The target was the Methionyl/Leucyl tRNA synthetase domain-containing protein from Kosmotoga.

Target sequence: MFALHVKCPHCFKNLMNSKELIDDHPSIQLNVSHGDYHGTIWMSAVYGSYSYTMTFEIPDGEIAEFFCPHCGHSLIGDVVCPECSTKTVKLELEKGGFVHFCPRKGCKGHLITFDSRNSLIEEAYKHYQYMEPEED

Starting nanobody (VHH), numbered sequentially along the chain: DVQLVESGGGLVQAGGSLRLSCAASGFTFSNYAEYWGRQAPGKGREWVSGITWGGDSTAYASSVKGRFTISRDNAKNTLYLQMNNLKPEDTALYYCAKAPKDWLGKTYWGQGTQVTVSS

Structure prediction before any mutation:
Amino acid sequence: MFALHVKCPHCFKNLMNSKELIDDHPSIQLNVSHGDYHGTIWMSAVYGSYSYTMTFEIPDGEIAEFFCPHCGHSLIGDVVCPECSTKTVKLELEKGGFVHFCPRKGCKGHLITFDSRNSLIEEAYKHYQYMEPEED
Amino acid sequence: DVQLVESGGGLVQAGGSLRLSCAASGFTFSNYAEYWGRQAPGKGREWVSGITWGGDSTAYASSVKGRFTISRDNAKNTLYLQMNNLKPEDTALYYCAKAPKDWLGKTYWGQGTQVTVSS
């Protein structure tokens, strides 16, 4: 297990929040919406964790929209979820590469894409693709 | 077993106030975000308010903002909803909910407490 440090791929500002810890690490803080509801999501930066907290409910199976809290830009990317084929949320890794996660509530889809310097992270991600979600 | 038991509902005149409580058991309350939702007759359940597990962040539906206040007491495993300046359109069955703490989980809803606001 390793912790990610992410920034917005559009404005490059840090997305970590040290005041909201999840899995004992600074969380990733994003703006989120679904229908007429808007709020904030804090997600675990620990790779392979699905832990989060959020200010409102998203029904299972429905797609949330994610935005940078600094520049307001949509974080939807062009990489599709391997589980359900919806376009994934894209965040830039501080050390290079990108993390992608599925915006569909209840979907386990996520992946990391790399430049060549990060081949070890890519190999680790391949091993984690088949892990079961942690239970509470 | 997870249990969420709502109380504090009743009949109140428009402009009045009620305080709802939700007693939680069967899980570590302080590890979870909590919601209030409501269901008016003939309508689907709507989200009303949410609070993060530490209580530092809250959110409200636009229809209740400024009138309702969500709070929690982690030492007592209790969630609250203070409802002020109640209106007849606030009449509904009010539910508390345990939010999932992972993206794969589901929201667990209580059985509800009835709030009726007469004009």

All structures and effects described here were computed predictions, and none was confirmed by experiment.

The first step, K101L/D102S in the binder's CDR3, came out ahead of the starting design in the prediction and became the template for further swaps. Leu101 kept the backbone hydrogen bond that lysine had made with target Tyr52. Asp102 had rested against target Tyr50, whereas the smaller, uncharged serine only grazed that region. Next door, binder Trp103 lost contact with target Pro103 but gained packing and a hydrogen bond with target His110. This step alone could not show which swap had helped.

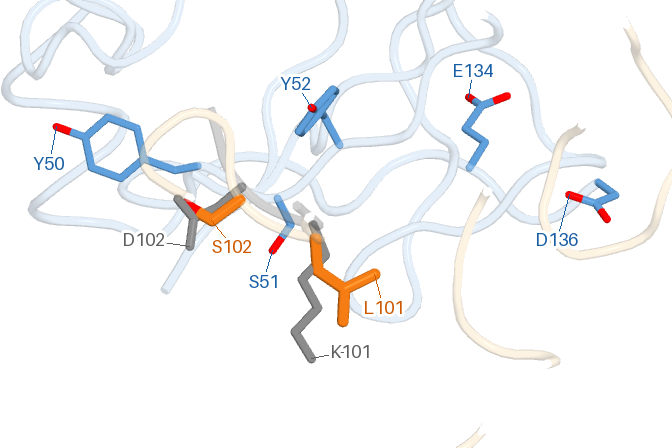
K101L/D102S beside target Tyr50, Ser51 and Tyr52, with old side chains in gray, new ones in orange and target residues in blue. Only one of the repeated predictions is pictured each time, with dashes for its possible hydrogen bonds; the description keeps to bonds found in a majority of the models.

G50N/L101Y underperformed badly in silico and was set aside. In the template, Gly50 of CDR2 lay just within reach of target Thr55, and binder Leu101 bonded to target Tyr52 through its backbone. The variant could not be placed reliably on the target. Both swaps added bulk, so crowding was a possible cause, but neither could be blamed individually.

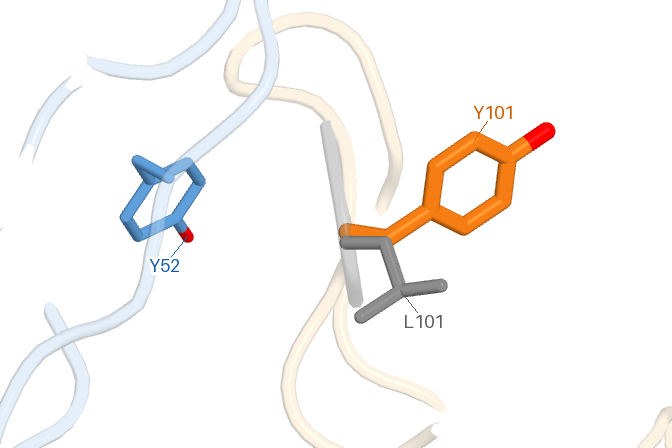
The L101Y swap next to target Tyr52.

For W53S/W103S, the predicted effect was strongly negative. Binder Trp53 had donated a hydrogen bond to target Glu20, while binder Trp103 had nestled among target Ile41, Tyr50, Tyr52, Met54, Arg104, Lys105 and His110. No dependable arrangement of the complex emerged with the serines. Emptying the site around Trp103 seemed the likelier cause, although the paired swap did not establish this.

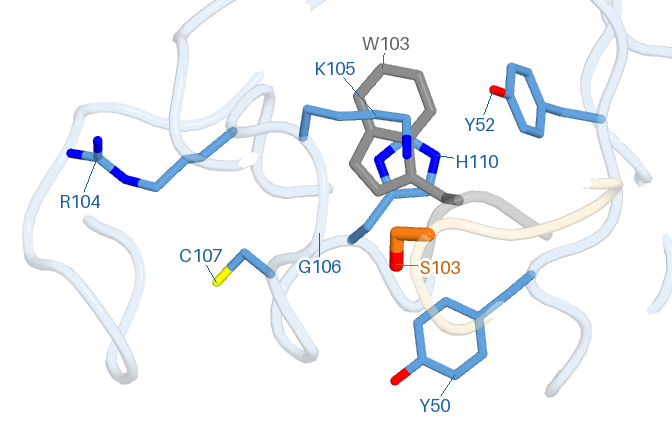
W103S overlaid on the template's pose, among target Tyr50, Tyr52, Arg104, Lys105 and His110.

The single swap S102G was predicted to be highly deleterious. Binder Ser102 had only brushed target Tyr50, Ser51, Tyr52 and Lys105, yet without it the binding geometry became uncertain. Such light contacts did not explain the loss. Glycine allows a backbone many more conformations, so it may have loosened the loop that presented the neighbouring Trp103.

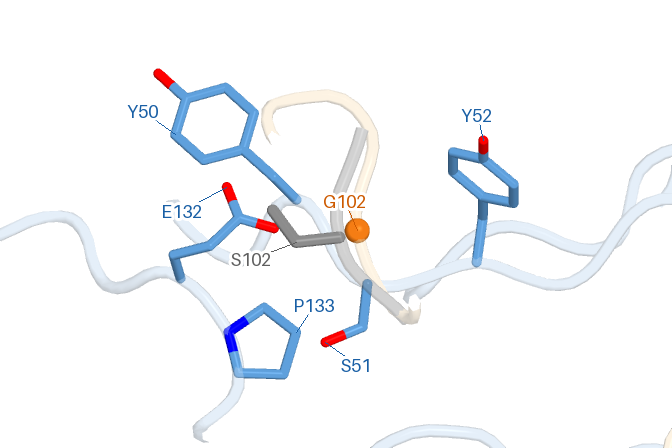
S102G with target Tyr50, Ser51, Tyr52, Glu132 and Pro133.

L101K outperformed the template in silico and was carried forward. Lysine and leucine made the same backbone hydrogen bond with target Tyr52, so the contacts offered no explanation, though a positive charge might have suited the target's acidic C-terminal tail. With lysine restored, the new template differed from the start only by D102S, which identified the serine as the helpful part of the first step.

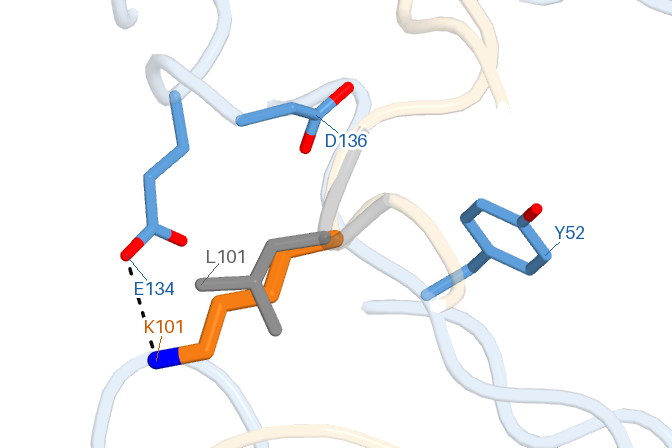
L101K near target Tyr52, Glu134 and Asp136.

In CDR2, T52I had a positive predicted effect and joined the template. Threonine had lain against target Trp42. Isoleucine kept that contact and also reached target Glu20, while binder Trp53 gained packing against target Thr53. Isoleucine shares threonine's branched shape but is larger and wholly nonpolar, which plausibly made it a better partner for the target's indole ring.

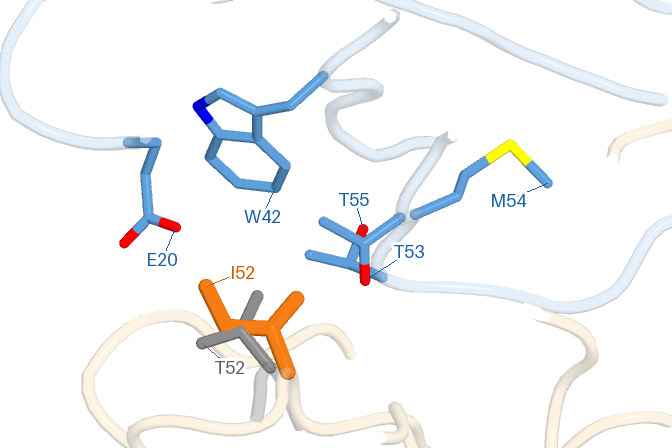
T52I among target Glu20, Trp42, Thr53, Met54 and Thr55.

W53G/D56S was predicted to be beneficial, and both swaps were kept. Glycine gave up the hydrogen bond from binder Trp53 to target Glu20, along with its packing against target Ile22 and Thr53. Binder Asp56, however, had held a negative charge close to that same glutamate, and Ser56 formed a hydrogen bond with it instead. Elsewhere, binder Thr28 gained a hydrogen bond to target Asp136, and binder Trp103 lost its contacts with target His110 and its packing against target Tyr50. Relief of charge repulsion was a reasonable reading, but neither swap was tested alone.

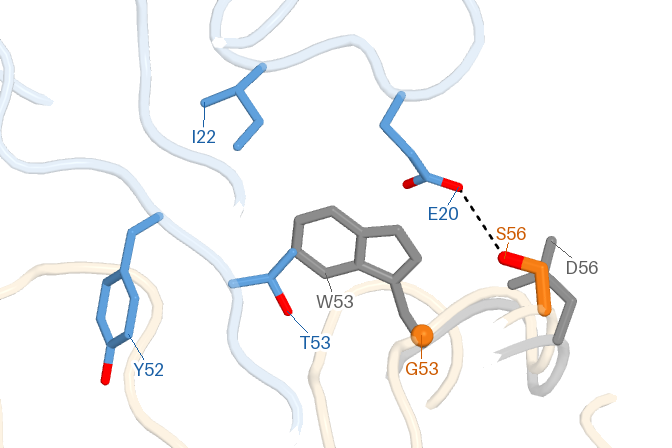
W53G/D56S facing target Glu20, Ile22, Tyr52 and Thr53.

G50T/W103F came out far behind this new template in the prediction. Binder Gly50 had sat close to target Thr55, and binder Trp103 had filled a pocket lined by target Ile41, Tyr52, Met54, Phe66 and the loop from Pro103 to Lys105. The variant yielded no trustworthy geometry. Threonine may have crowded the first site, phenylalanine may have underfilled the second, or both.

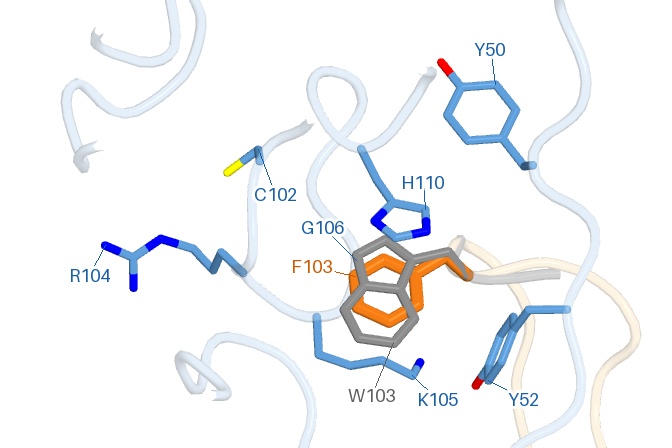
The W103F swap amid target Tyr50, Tyr52, Arg104, Lys105 and Gly106.

On its own, W103Y underperformed in silico and was not adopted. Tyrosine preserved the backbone hydrogen bonds with target Tyr50, Lys105 and Gly106, and lay against target Tyr52, Arg104, Lys105 and His110. It bonded to the backbone of target Pro103 in place of Arg104, but no longer packed against target Ile41, Met54 or Phe66. A single aromatic ring apparently replaced only part of what the larger indole had supplied.

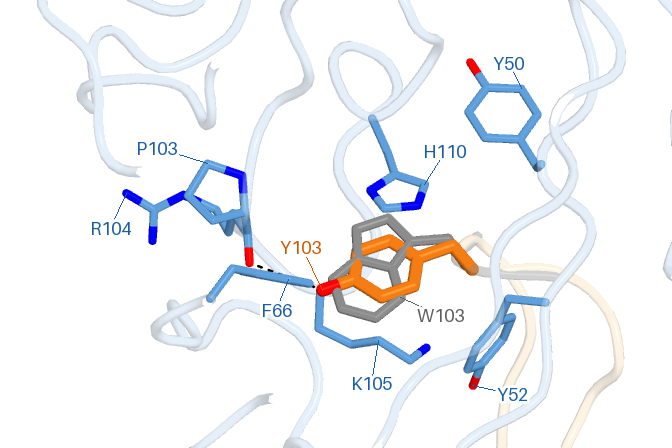
W103Y with target Tyr52, Phe66, Pro103, Arg104, Lys105 and His110.

The predicted effect of A33W/Y35M, in CDR1, was sharply negative. Binder Tyr35 had made hydrogen bonds to the backbone of target Met54 and Phe56 while lying along target Thr55 to Glu57, and binder Ala33 had skimmed target Thr53 and Met54. The variant's placement was too uncertain to read contacts from. Methionine lacks both the ring and the hydroxyl of tyrosine, and tryptophan needs far more room than alanine, so either swap could have been responsible.

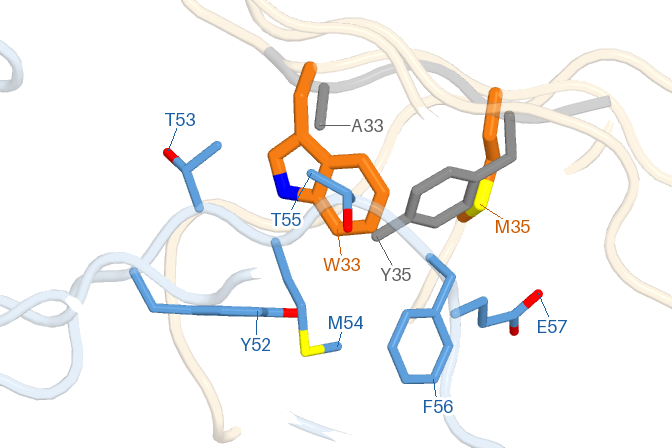
A33W/Y35M along the target segment from Tyr52 to Glu57.

With S57K/S102R, the design fell well behind in the prediction. Binder Lys57 still leaned on target Trp42, as serine had. In the current template, binder Ser102 made hydrogen bonds to target Glu132 and, through its backbone, Glu135, whereas arginine made only glancing contacts. Binder Tyr32 also lost its hold on target Asp136, although binder Ala59 gained contact with target Thr55. The changes pointed to a poor fit of arginine beside the acidic tail despite its complementary charge, but a contribution from Lys57 could not be excluded.

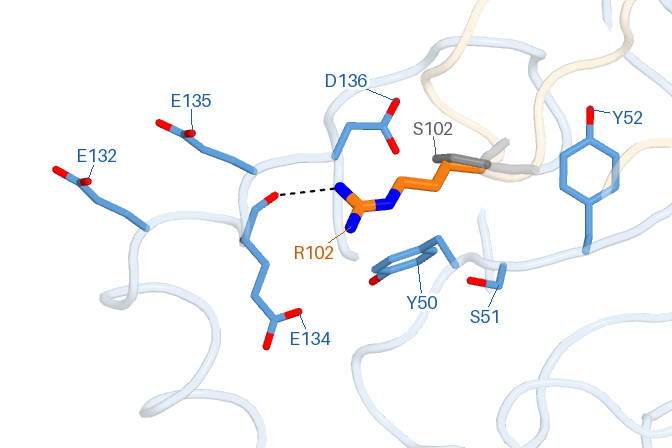
The S102R swap near target Tyr50, Tyr52, Glu132, Glu135 and Asp136.

K101I was predicted to be neutral, and the template kept its lysine. Isoleucine maintained the backbone pairing with target Tyr52 but not the backbone hydrogen bond to target Glu135, and binder Phe27 and Thr28 parted from target Asp136. These particular tail contacts therefore appeared dispensable. Position 101 seemed to act mainly through its backbone, and a positive charge there was evidently not required.

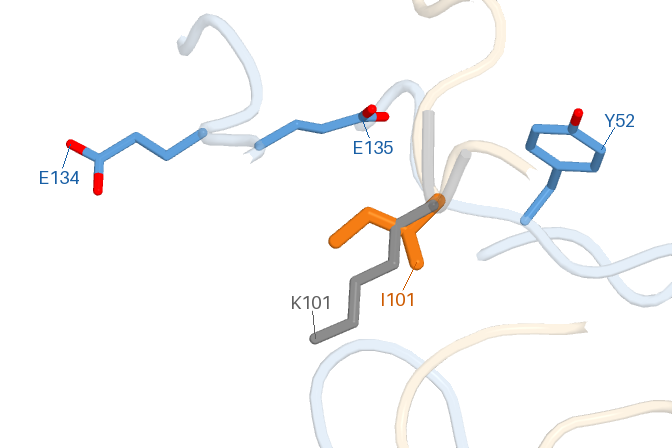
K101I beside target Tyr52, Glu134 and Glu135.

A33S/S102L underperformed by a wide margin in silico. Binder Ser33 added a hydrogen bond to the backbone of target Met54, and binder Trp103 gained contacts with target Gly106 and His110. Binder Leu102 pressed against target Tyr50, Ser51 and Glu135 but lacked serine's hydrogen bonds to the tail, and binder Phe27 and Thr28 again left target Asp136. The added contacts did not make for a better design. A bulky, nonpolar residue at 102 was a plausible culprit, though its effect was not isolated.

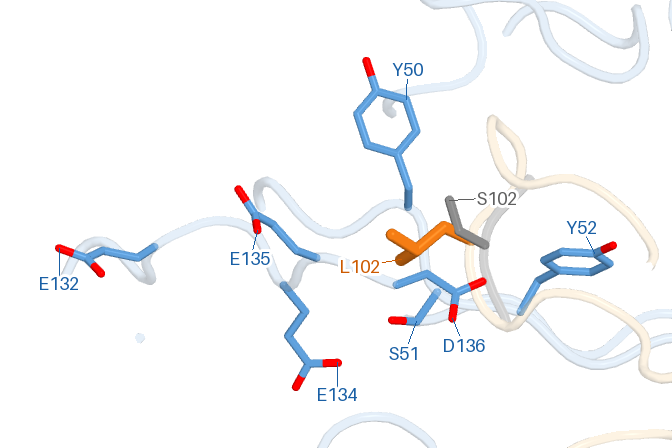
The S102L swap with target Tyr50, Ser51, Glu132 and Glu135.

W103M had a large negative predicted effect. Methionine retained the backbone pairing with target Tyr50 and Gly106, but its packing shrank to target Tyr52 and Lys105. Nearby, binder Pro100 lost contact with target Tyr52, and binder Leu104 with target Cys107. Hydrophobic character alone seemed insufficient, perhaps because a slender, flexible chain could neither fill the pocket nor brace the surrounding loop.

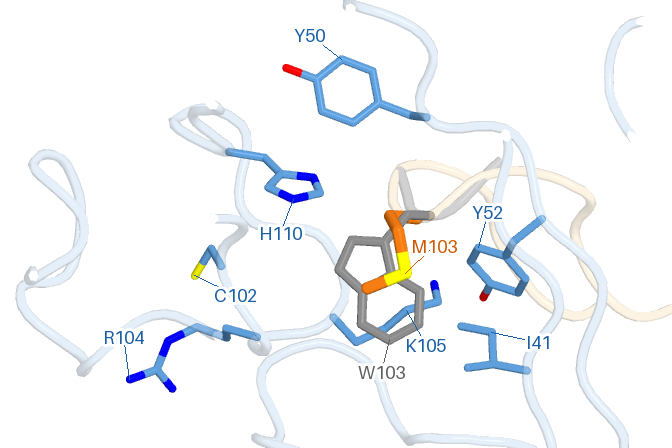
W103M among target Ile41, Tyr50, Tyr52, Arg104 and Lys105.

The pair F27N/W103T was predicted to be severely deleterious. Binder Phe27 had rested on target Asp136, and binder Trp103 had occupied the pocket, but the variant settled into no reliable position. Because the Phe27 contact had vanished without penalty in K101I, the small threonine at 103 was the more probable cause.

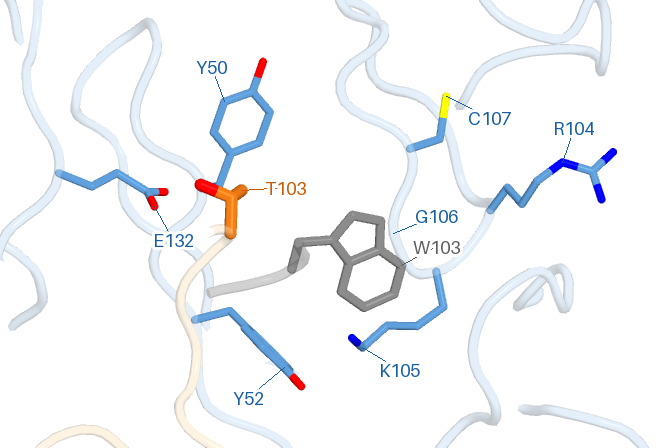
W103T overlaid on the template's pose, with target Tyr50, Tyr52 and Arg104 to Cys107.

W103Y/L104P came out a long way behind in the prediction. Binder Leu104 had spanned target Tyr50, Gly106, Cys107 and Lys108, whereas proline made no lasting contact. Binder Tyr103 now lay against only target Tyr50 and Gly106, having lost the deeper pocket contacts. Since W103Y alone had cost less, proline appeared to add damage of its own, possibly by removing leucine's nonpolar surface and constraining the loop backbone.

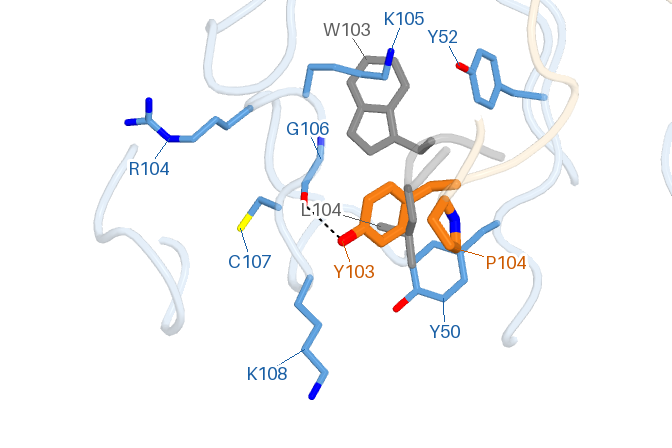
W103Y/L104P next to target Tyr50, Tyr52 and Arg104 to Lys108.

In silico, W103Q greatly underperformed the template. Glutamine kept the backbone hydrogen bonds with target Tyr50, Lys105 and Gly106, and its side chain bonded to the backbone of target Arg104 and Cys107. Its only packing partner, however, was target Tyr50, and binder Pro100 and Leu104 lost the same contacts as with methionine. Hydrogen bonding apparently could not substitute for burying a broad aromatic surface.

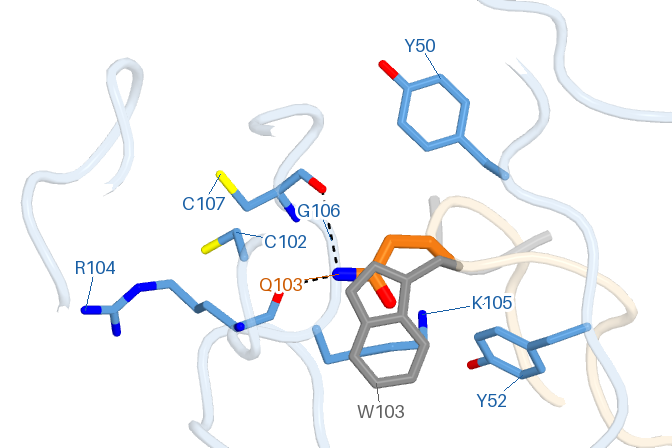
W103Q amid target Tyr50, Tyr52, Arg104, Gly106 and Cys107.

W103D was predicted to be strongly deleterious. Aspartate kept the backbone pairing with target Tyr50, bonded to the backbone of target Gly106 and touched target Tyr52 and Lys105, but did not reach target Ile41, Met54 or Phe66. Binder Gly105 also lost its hydrogen bond to target Lys105. The basic residues of the target loop did not rescue the swap, probably because a short carboxylate is costly to strip of water and left the nonpolar lining unfilled.

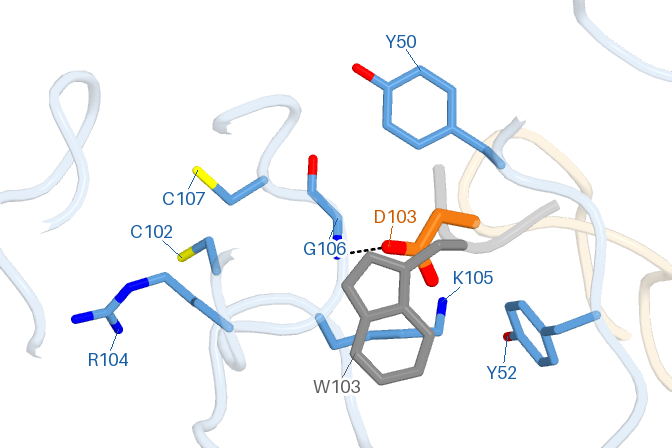
W103D with target Tyr50, Tyr52, Arg104, Lys105 and Gly106.

The best design overall was the template carrying T52I/W53G/D56S/D102S. It came out far ahead of the starting nanobody in the prediction, with a confidently modelled interface.

Final sequence: DVQLVESGGGLVQAGGSLRLSCAASGFTFSNYAEYWGRQAPGKGREWVSGIIGGGSSTAYASSVKGRFTISRDNAKNTLYLQMNNLKPEDTALYYCAKAPKSWLGKTYWGQGTQVTVSS

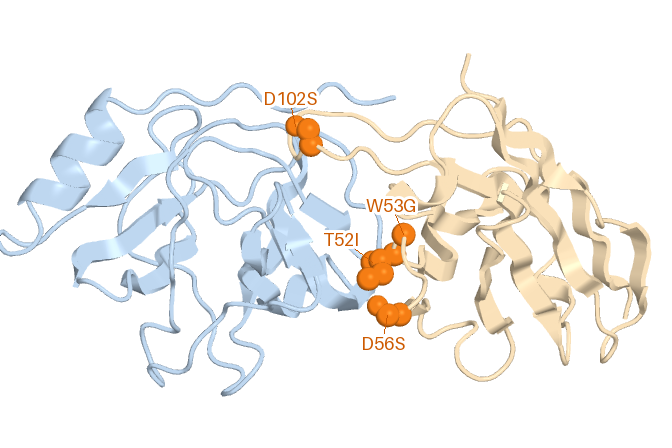
The whole final complex, with the target in pale blue, the binder in pale orange and the side chains that differ from the start as orange spheres.

Above all, the predictions favored tryptophan at binder position 103, seated between target Ile41, Tyr52, Met54 and Phe66 and the target loop from Pro103 to Lys105. Tyrosine was the least harmful replacement, while methionine, glutamine and aspartate each cost far more. Around this anchor, the preferred CDR3 had leucine at 104 to cover target Tyr50 and Gly106 to Lys108, and a small, uncharged serine at 102. Position 101 paired its backbone with target Tyr52 and accepted lysine or isoleucine about equally, with leucine behind lysine.

In CDR2, the predictions favored a nonpolar isoleucine at 52 against target Trp42, and glycine at 53 together with serine at 56, which put a hydrogen bond in place of a like charge near target Glu20. The best design also retained its Tyr35 along target Met54 to Glu57, its framework Trp47 against target Tyr37 and Phe56, and small residues at 33 and 50, although none of these was tested singly. The clearest things to avoid were a smaller side chain at 103 and glycine or aspartate at 102. Paired swaps also argued against proline at 104 and, less certainly, against bulky residues at 102.